The target is a PD(D/E)XK endonuclease domain-containing protein from Pseudomonadota, a fold family known for nucleases that cut DNA. The chosen site sets a mixed chemical problem: greasy and aromatic side chains lie beside arginines and exposed backbone polar groups. A binder must cover the first without leaving the others unanswered. Nothing here is measured in a laboratory: the structures are computed, and each effect is called from a structure prediction model's own scoring of the interface.

Target sequence: MRHQPCLPGLDAPSPEATSPAAAQVMLTYPNIPGRVLCERAKELGLAAEIYVDSILTRLGIPFAQFGEHAAFDRLIWIGSRCLRMQIKSRHRMSQTGYDFEIRKGYQRGPIGTRPYSPGEFDLLALVGLPHDVVRFTSEWRLSHRIECREIPYLRAHPGRSLTAALADLGLDPVADHVPTD

Starting binder sequence: QNPQEVLQDFMESLGERIKKLSPEEKERLKKELQDIMEELKKDGEEDSENYKFLEELMKKYLFR

In silico complex, binder last:
């Protein structure tokens, strides 16, 4: 286990608490008002990243994270390859599932959001945090969904969507999997 | 164990994986890392500890 470095952002979760009333409401997570979700969006985004890190660690996949200015959230090592991964999270489900829009640039203010260009990332991790569910994909689209009916399978087998995404990228997950080192 | 020792141990672990790669695989990885590091420079991340880690990894295991 000594192979997981202490990188910035992994050493100290950002517990940037809002008001005491908002902190008390968070104890009812995931059943919290939309206003509180918005106030705590940065913290919940960090929680989703930590969740993905936990999954990658369980799968034996080395990774590194970078600062908030980087175009991707994680660099992961699969066999002979380094892949750029984006993590997108949702913290409230619609009636049928989690809907994700894949855009960048929003925190910069004057430019607003825009679509990603092809080649800015290799993998996408889609997180429905209230259900502790992730789906990995290499598919490049402006929107994605995790349907309610998919959740039990994705929770039980978080590595299978990653295996499928790697296959779509032309990687043999068995031959390229890190644990053979 | 202090943070520098943890990073060194991680570097050595990745290095051992890199040593097992074929020359063609090493060259592909080198090119991929060079492209990634150039992108990180454009994003203003070249002073980050993780960028410096990648530089050292390449020097140690991917340059002859």
């Amino acid at each position: 286990m000594r192979h997981q470095p202490c990188l910035p952002g992994l050493d100290a979760p950002s517990p940037e608490a809002t008001s005491p009333a908002a902190a008390q409401v968070m104890l009812t997570y995931p059943n919290i008002p939309g206003r509180v979700l918005c106030e705590r969006a940065k913290e919940l985004g960090l929680a989703a990243e930590i969740y993905v890190d936990s999954i990658l660690t369980r799968l034996g996949i080395p990774f590194a994270q970078f600062g908030e200015h980087a175009a991707f959230d994680r660099l992961i090592w699969i066999g002979s390859r380094c892949l750029r991964m984006q993590i997108k999270s949702r913290h409230r489900m619609s009636q049928t599932g989690y809907d994700f829009e894949i855009r960048k640039g929003y925190q910069r203010g004057p430019i607003g959001t825009r679509p990603y260009s092809p080649g800015e990332f290799d993998l996408l991790a889609l997180v429905g945090l209230p259900h502790d569910v992730v789906r990995f994909t290499s598919e490049w689209r402006l929107s994605h969904r995790i349907e309610c009916r998919e959740i039990p399978y994705l929770r039980a087998h978080p590595g299978r969507s990653l295996t499928a995404a790697l296959a779509d990228l032309g990687l043999d997950p068995v031959a390229d999997h890190v644990p053979t080192d | 164990q202090n943070p520098q020792e943890v990073l060194q141990d991680f570097m050595e672990s990745l290095g051992e994986r890199i040593k097992k790669l074929s020359p063609e695989e090493k060259e592909r990885l080198k090119k991929e890392l060079q492209d990634i590091m150039e992108e990180l420079k454009k994003d203003g991340e070249e002073d980050s500890e993780n960028y410096k880690f990648l530089e050292e990894l390449m020097k140690k295991y991917l340059f002859r």

On the target, F63, F66, F72, L75 and W77 form much of the greasy surface, while R81 and R84 supply positive charge. The binder is a 64-residue minibinder of three helices. Helix 1 lies near P62 and W77, helix 2 runs past S80, R81, C82 and R84, and helix 3 covers F66 and L75. This starting design is the first baseline, and each round tests substitutions on the baseline of the moment.

## Round 1: E32R/E39G/L57A

In helix 2, E32 forms a salt bridge with the target's R81 and a hydrogen bond to the backbone of C82, and E39 pairs with R84. In helix 3, L57 rests against W77. Under E32R/E39G/L57A, predicted affinity for the target goes down, and the baseline stands. The model gives no reliable placement for the new side chains. An arginine facing R81 would set like charges together, which may contribute, but the three changes cannot be separated.

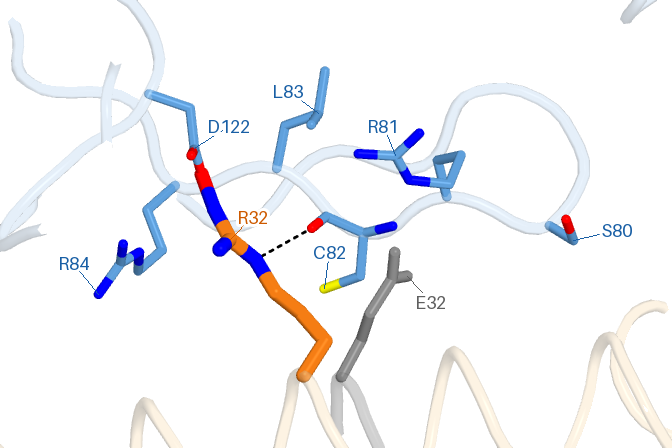
Close-up of E32R, with the old side chain in gray, the new one in orange and target residues including R81 and C82 in blue. Dashes in these pictures mark polar contacts in a single prediction; the text goes by what most predictions agree on, which may be fewer bonds.

## Round 2: L14G/K20L

Both residues sit in helix 1. L14 covers the target's P62 and W77, while K20 only grazes T180 and D181. The L14G/K20L variant of the binder keeps its predicted affinity, more or less, and is not carried forward. G14 hardly reaches W77 and L20 finds no steady partner. The pose shifts: contacts from E25, R28 and E32 are lost, while V6 reaches F63 and F10 reaches L75 and I76. These greasy gains may offset the losses.

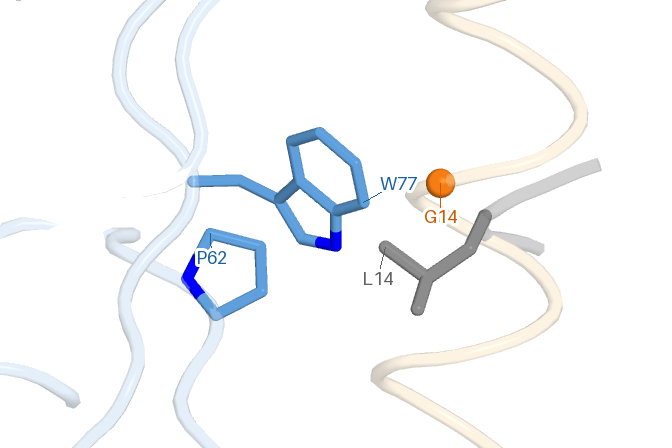
Close-up of L14G beside the target's P62 and W77.

## Round 3: L14F/L29W

L14 again starts against P62 and W77. L29, in helix 2, makes only slight contact with the target's S80, R81 and C82. Following L14F/L29W, this binder is predicted to bind the target more weakly, so the baseline is unchanged. Neither aromatic side chain is placed with confidence. Both are much bulkier than leucine, and crowding is a plausible cause, though the model does not show which one matters.

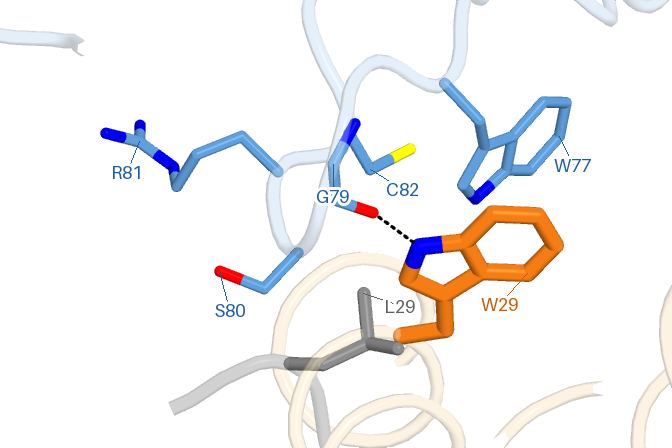
Close-up of L29W near the target's W77, S80, R81 and C82.

## Round 4: E25R/L40I/E45R

E25 in helix 2 touches the target's S80, L40 in the same helix covers F66 and F72, and E45 in the following loop lies against A70. The E25R/L40I/E45R substitution is predicted to reduce affinity for the target, and the baseline stays. No trustworthy contacts can be read for the new residues. Two acids become bases, a large change in charge, but the contacts do not show whether that is the cause.

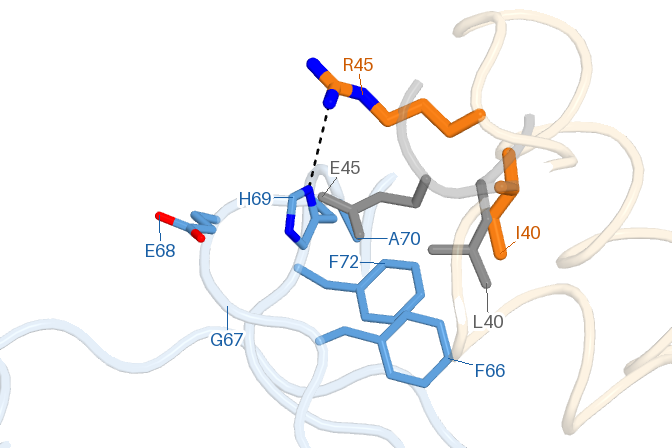
Close-up of L40I and E45R, with the target's F66, H69, A70 and F72.

## Round 5: E45L/N50L

E45 lies against the target's A70. N50, in helix 3, touches F66 and hydrogen-bonds to the backbone of Q65. By the model's reckoning, the E45L/N50L variant is about as good a binder as the running best, which is retained. L45 only brushes H69 and A70. L50 gives up the hydrogen bond but covers both F66 and F72, and F53 gains F66 as L54 loses it. Greasy contact probably replaces the lost polar one.

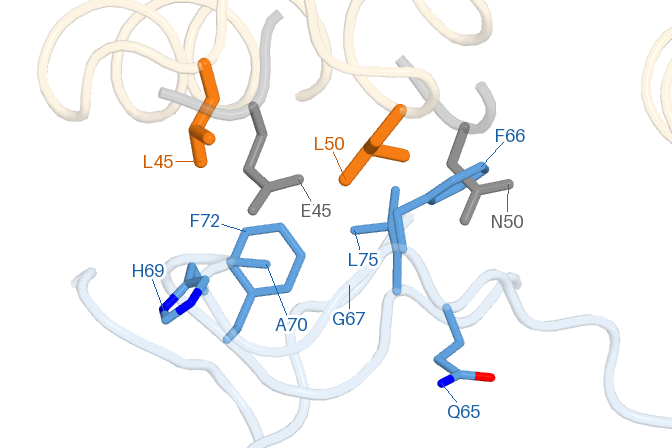
Close-up of E45L and N50L around the target's Q65, F66, A70 and F72.

## Round 6: I36F/L40Y/E45G

I36, in helix 2, sits among the target's F72, L75 and R84. L40 covers F66 and F72, and E45 meets A70. Under I36F/L40Y/E45G, predicted affinity goes down, and the baseline is kept. The new side chains have no dependable placement. Two larger aromatic rings in a packed region could clash, but the glycine is an equally open suspect.

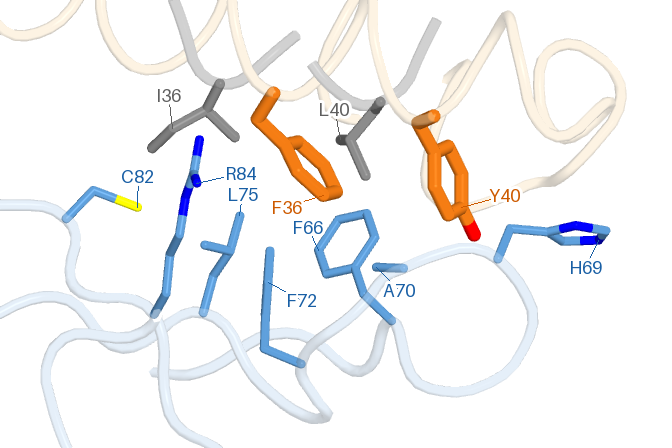
Close-up of I36F and L40Y, with the target's F66, F72, L75 and R84.

## Round 7: L14V/E39D

L14 spans the target's P62 and W77, and E39 forms a salt bridge with R84. The L14V/E39D variant of the binder roughly keeps its predicted affinity, and the baseline remains in place. V14 still covers W77 but no longer P62, and D39 retains the salt bridge, although the pose shifts. The preserved negative charge at position 39 is consistent with the small effect.

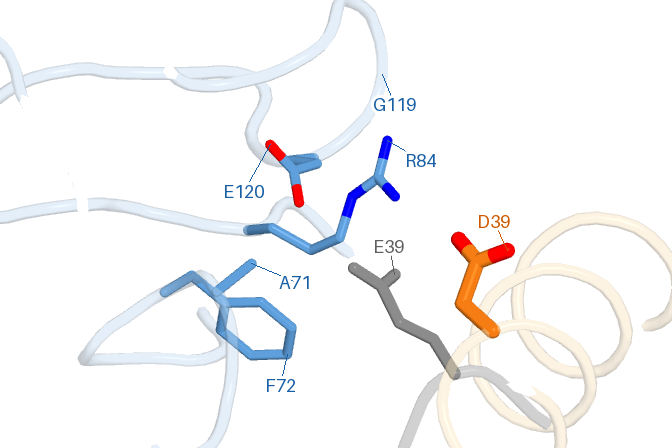
Close-up of E39D, with the target's F72, R84 and E120.

## Round 8: D9E/I36V/L54V

D9, in helix 1, has no steady partner on the target. I36 packs among F72, L75 and R84, and L54 in helix 3 covers F66 and L75. Following D9E/I36V/L54V, this binder is predicted to bind the target more weakly, and the baseline holds. Contacts cannot be read reliably. Valine is smaller than isoleucine or leucine, so lost greasy contact is a reasonable guess, with no way to apportion it.

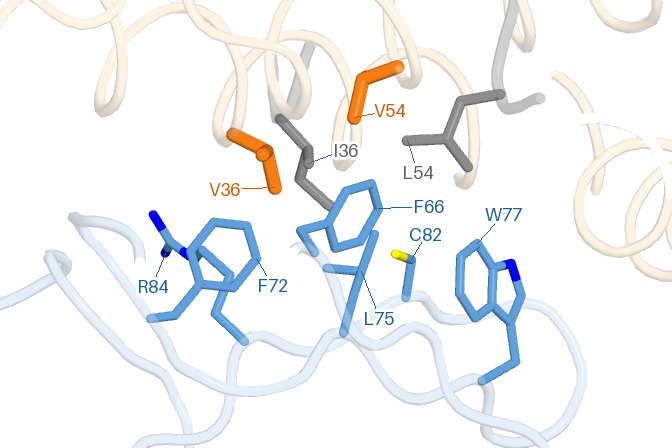
Close-up of I36V and L54V near the target's F66, F72, L75 and R84.

## Round 9: E32L/L40F

E32 holds the target's R81 by a salt bridge and the backbone of C82 by a hydrogen bond, while L40 covers F66 and F72. The E32L/L40F substitution is predicted to reduce affinity for the target, leaving the baseline as it was. No confident placement emerges. Leucine cannot form a salt bridge with R81, a likely cost, though L40F may also contribute.

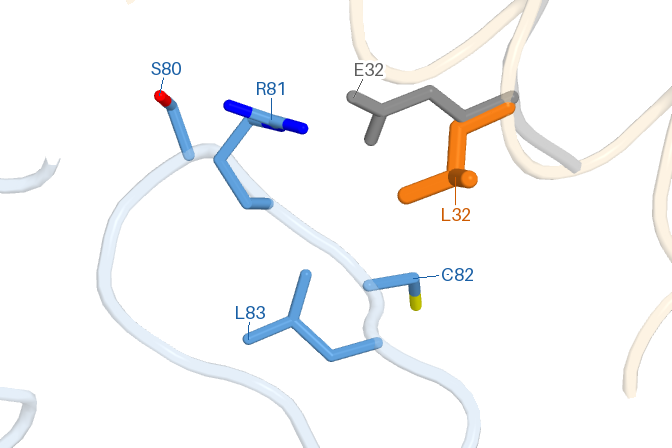
Close-up of E32L, the variant laid onto the earlier design's pose, with the target's S80, R81 and C82.

## Round 10: V6E/E32D

V6, in helix 1, has no steady contact with the target; E32 makes its salt bridge with R81 and its hydrogen bond to the backbone of C82. By the model's reckoning, the V6E/E32D variant is a far stronger binder than the running best, and becomes the new baseline. D32 keeps every contact of E32, and E6 still touches nothing steadily. Elsewhere F10 gains W77 and R28 gains a hydrogen bond to S80, while L54 loses F66. These contacts do not account for so large a gain.

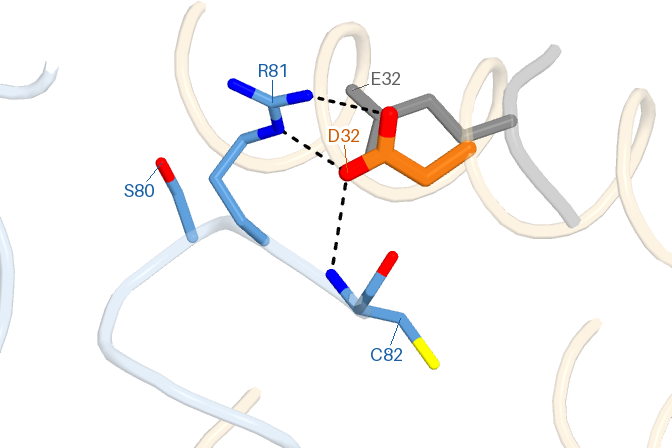
Close-up of E32D, with the target's S80, R81 and C82.

## Round 11: L21F/N50L

L21, in the loop between helices 1 and 2, touches the target's S80. N50 now touches only F66. Under L21F/N50L, predicted affinity for the target goes up, and both substitutions are carried forward. F21 covers G79 as well as S80, and L50 covers F72 as well as F66, although L14 loses P62. Wider nonpolar contact is the likely reason, shared between two changes that are not separated.

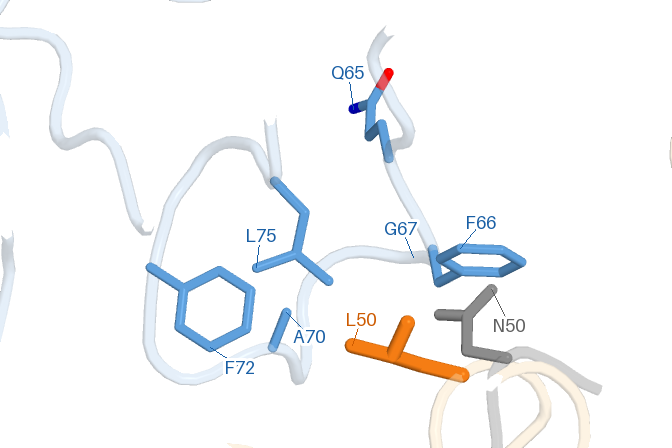
Close-up of N50L, with the target's Q65, F66 and F72.

## Round 12: F10I/L29Y

F10, in helix 1, packs against the target's P62, F63, A64 and W77. L29 packs on S80, R81 and C82, and its backbone hydrogen-bonds with that of S80. The F10I/L29Y variant of the binder is predicted to lose much of its affinity, so the baseline stands. I10 merely skims F63, A64 and W77. Y29 gains packing and a hydrogen bond to W77 but loses the backbone pairing. Either loss could matter; isoleucine also lacks phenylalanine's aromatic ring.

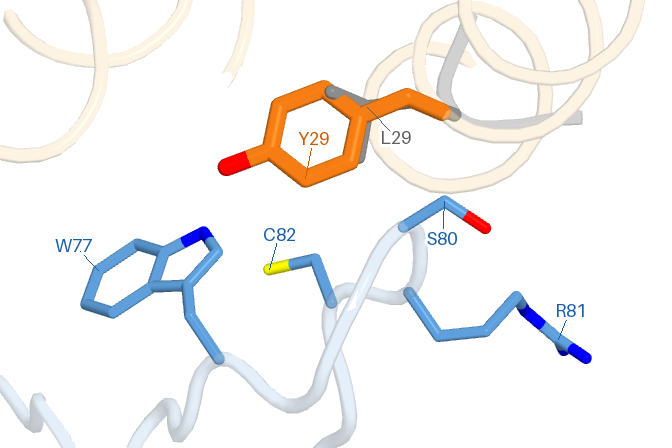
Close-up of L29Y, with the target's W77, S80, R81 and C82.

## Round 13: F10Y/D32S

F10 again starts against P62, F63, A64 and W77, and D32 holds both R81 and the backbone of C82. Following F10Y/D32S, this binder is predicted to bind the target far more weakly, and the baseline is retained. Y10 forms hydrogen bonds to W77 and the backbone of F63 but packs only on A64. S32 keeps the bond to C82 and loses the salt bridge, as an uncharged side chain must. Both losses are plausible causes.

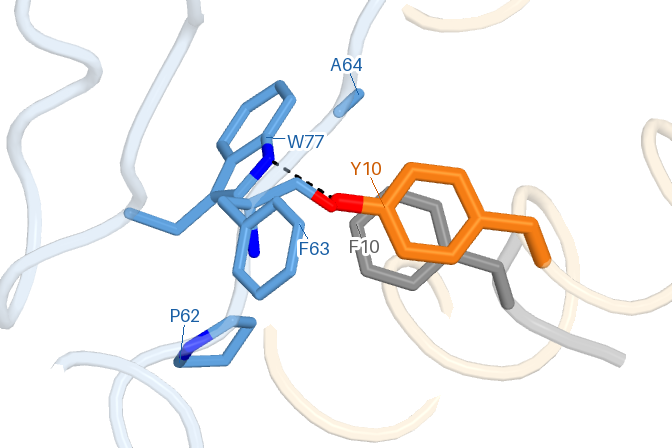
Close-up of F10Y, with the target's P62, F63, A64 and W77.

## Round 14: L29Q/E39Q/S48T

L29 packs on S80, R81 and C82 and keeps its backbone pairing with S80. E39 now barely meets R84, and S48, in the loop before helix 3, touches nothing steadily. The L29Q/E39Q/S48T substitution is predicted to enhance affinity for the target and sets the new baseline. Q29 keeps the backbone pairing, and its side chain adds hydrogen bonds to W77 and the backbone of S80. Q39 packs on F72 and hydrogen-bonds to R84 and the backbone of E120. T48 remains without contact. The new polar contacts probably help, but their shares are unknown.

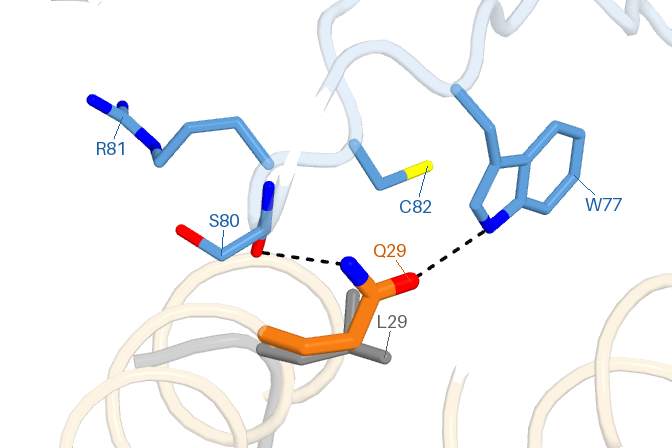
Close-up of L29Q, with the target's W77, S80, R81 and C82.

## Round 15: E45M/E46D

E45 lies against the target's H69 and A70; its loop neighbour E46 has no steady contact. By the model's reckoning, the E45M/E46D variant is about as good a binder as the running best, which stays. M45 adds F66 to its contacts, and D46 still touches nothing. The extra greasy contact brings no clear predicted benefit.

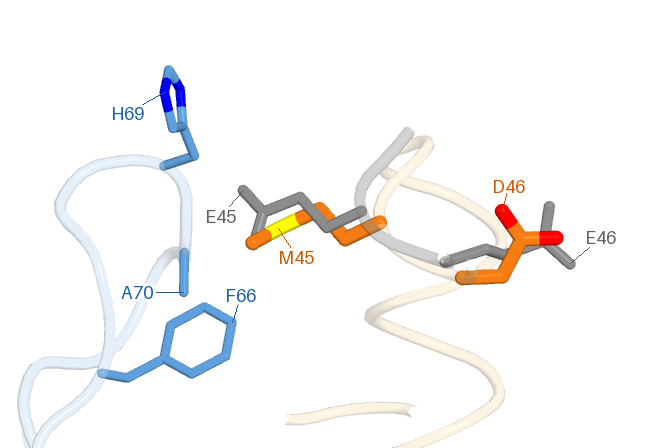
Close-up of E45M and E46D, with the target's F66, H69 and A70.

## Round 16: L7F/E25D

L7, in helix 1, covers the target's F66, and E25 touches S80. Under L7F/E25D, predicted affinity holds roughly steady, and the baseline does not change. F7 and D25 keep those same partners, while R28 loses its hydrogen bond to S80 and Q29 its packing there. Both replacements preserve the character of the originals, greasy and acidic, which fits the small effect.

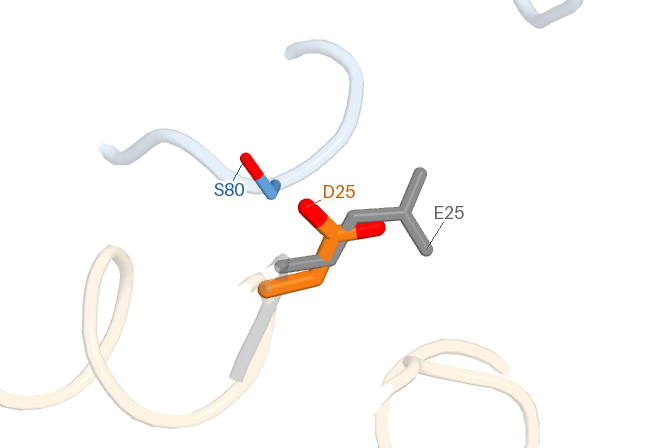
Close-up of E25D beside the target's S80.

## Round 17: L40I/L50I

L40 barely meets the target's A70 and F72 in this baseline, whereas L50 covers F66 and F72. The L40I/L50I variant of the binder more or less keeps its predicted affinity and is not carried forward. I40 now packs on F66 and F72, while I50 keeps only F66. One greasy contact appears to make up for the other.

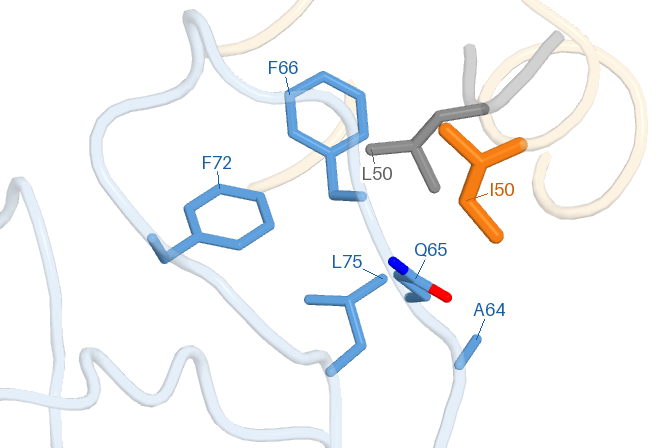
Close-up of L50I, with the target's F66, F72 and L75.

## Round 18: Q29E/I36M

Q29 hydrogen-bonds to W77 and to the backbone of S80, besides its own backbone pairing there. I36 packs on F72, L75, C82 and R84. Following Q29E/I36M, this binder is predicted to bind the target far more weakly, and the baseline stands. E29 keeps W77 and the backbone pairing but loses the side-chain bond to S80. M36 loses F72, and Q39 loses both F72 and R84. The lost contacts fit the direction, without showing which substitution dominates.

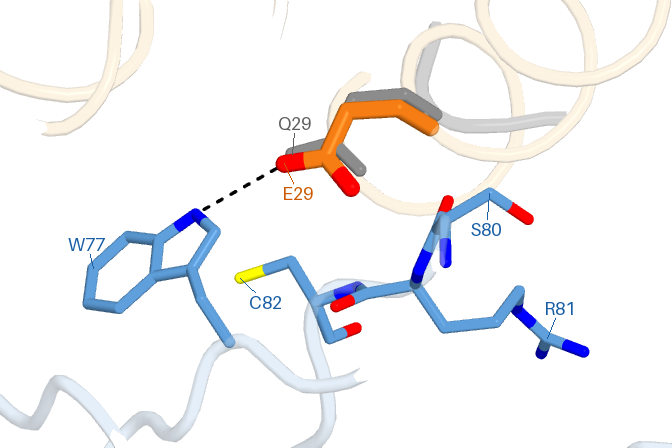
Close-up of Q29E, with the target's W77, S80, R81 and C82.

## The final design and what the site wants

The best design overall is the one set in round 14. It carries V6E, L21F, L29Q, E32D, E39Q, S48T and N50L, and is predicted to bind far more strongly than the starting design.

Final binder sequence: QNPQEELQDFMESLGERIKKFSPEEKERQKKDLQDIMEQLKKDGEEDTELYKFLEELMKKYLFR

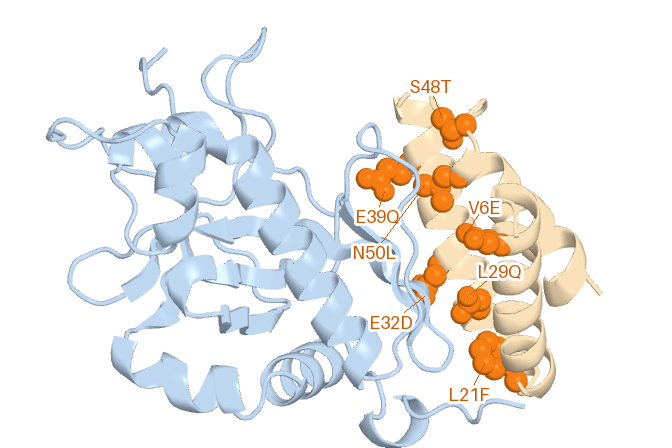
The whole final complex, with the target in pale blue, the binder in pale orange and the side chains that differ from the start as orange spheres.

The predictions favor an acid at binder position 32, facing the target's R81. Arginine, leucine and serine there all accompany losses, while aspartate appears in the largest gain, always alongside other changes. Position 10 favors phenylalanine against P62, F63 and W77: isoleucine and tyrosine both come with large predicted losses and reduced packing.

Position 36 favors isoleucine near F72 and L75, since phenylalanine, valine and methionine all appear in weaker variants. Position 50 suits a greasy side chain over F66, with leucine also reaching F72 and isoleucine tolerated. Position 29 seems to suit a neutral, hydrogen-bonding glutamine; tryptophan, tyrosine and glutamate all occur in weaker combinations. At position 39, aspartate is tolerated and glutamine accompanies a gain, while glycine appears only in a loss.

Other positions look more forgiving. Position 14 tolerates glycine or valine in company, and position 45 accepts leucine or methionine. What the predictions advise against is placing positive charge opposite R81, giving up the packing of F10, or disturbing I36. Because every round combines substitutions, these remain leads to test one at a time.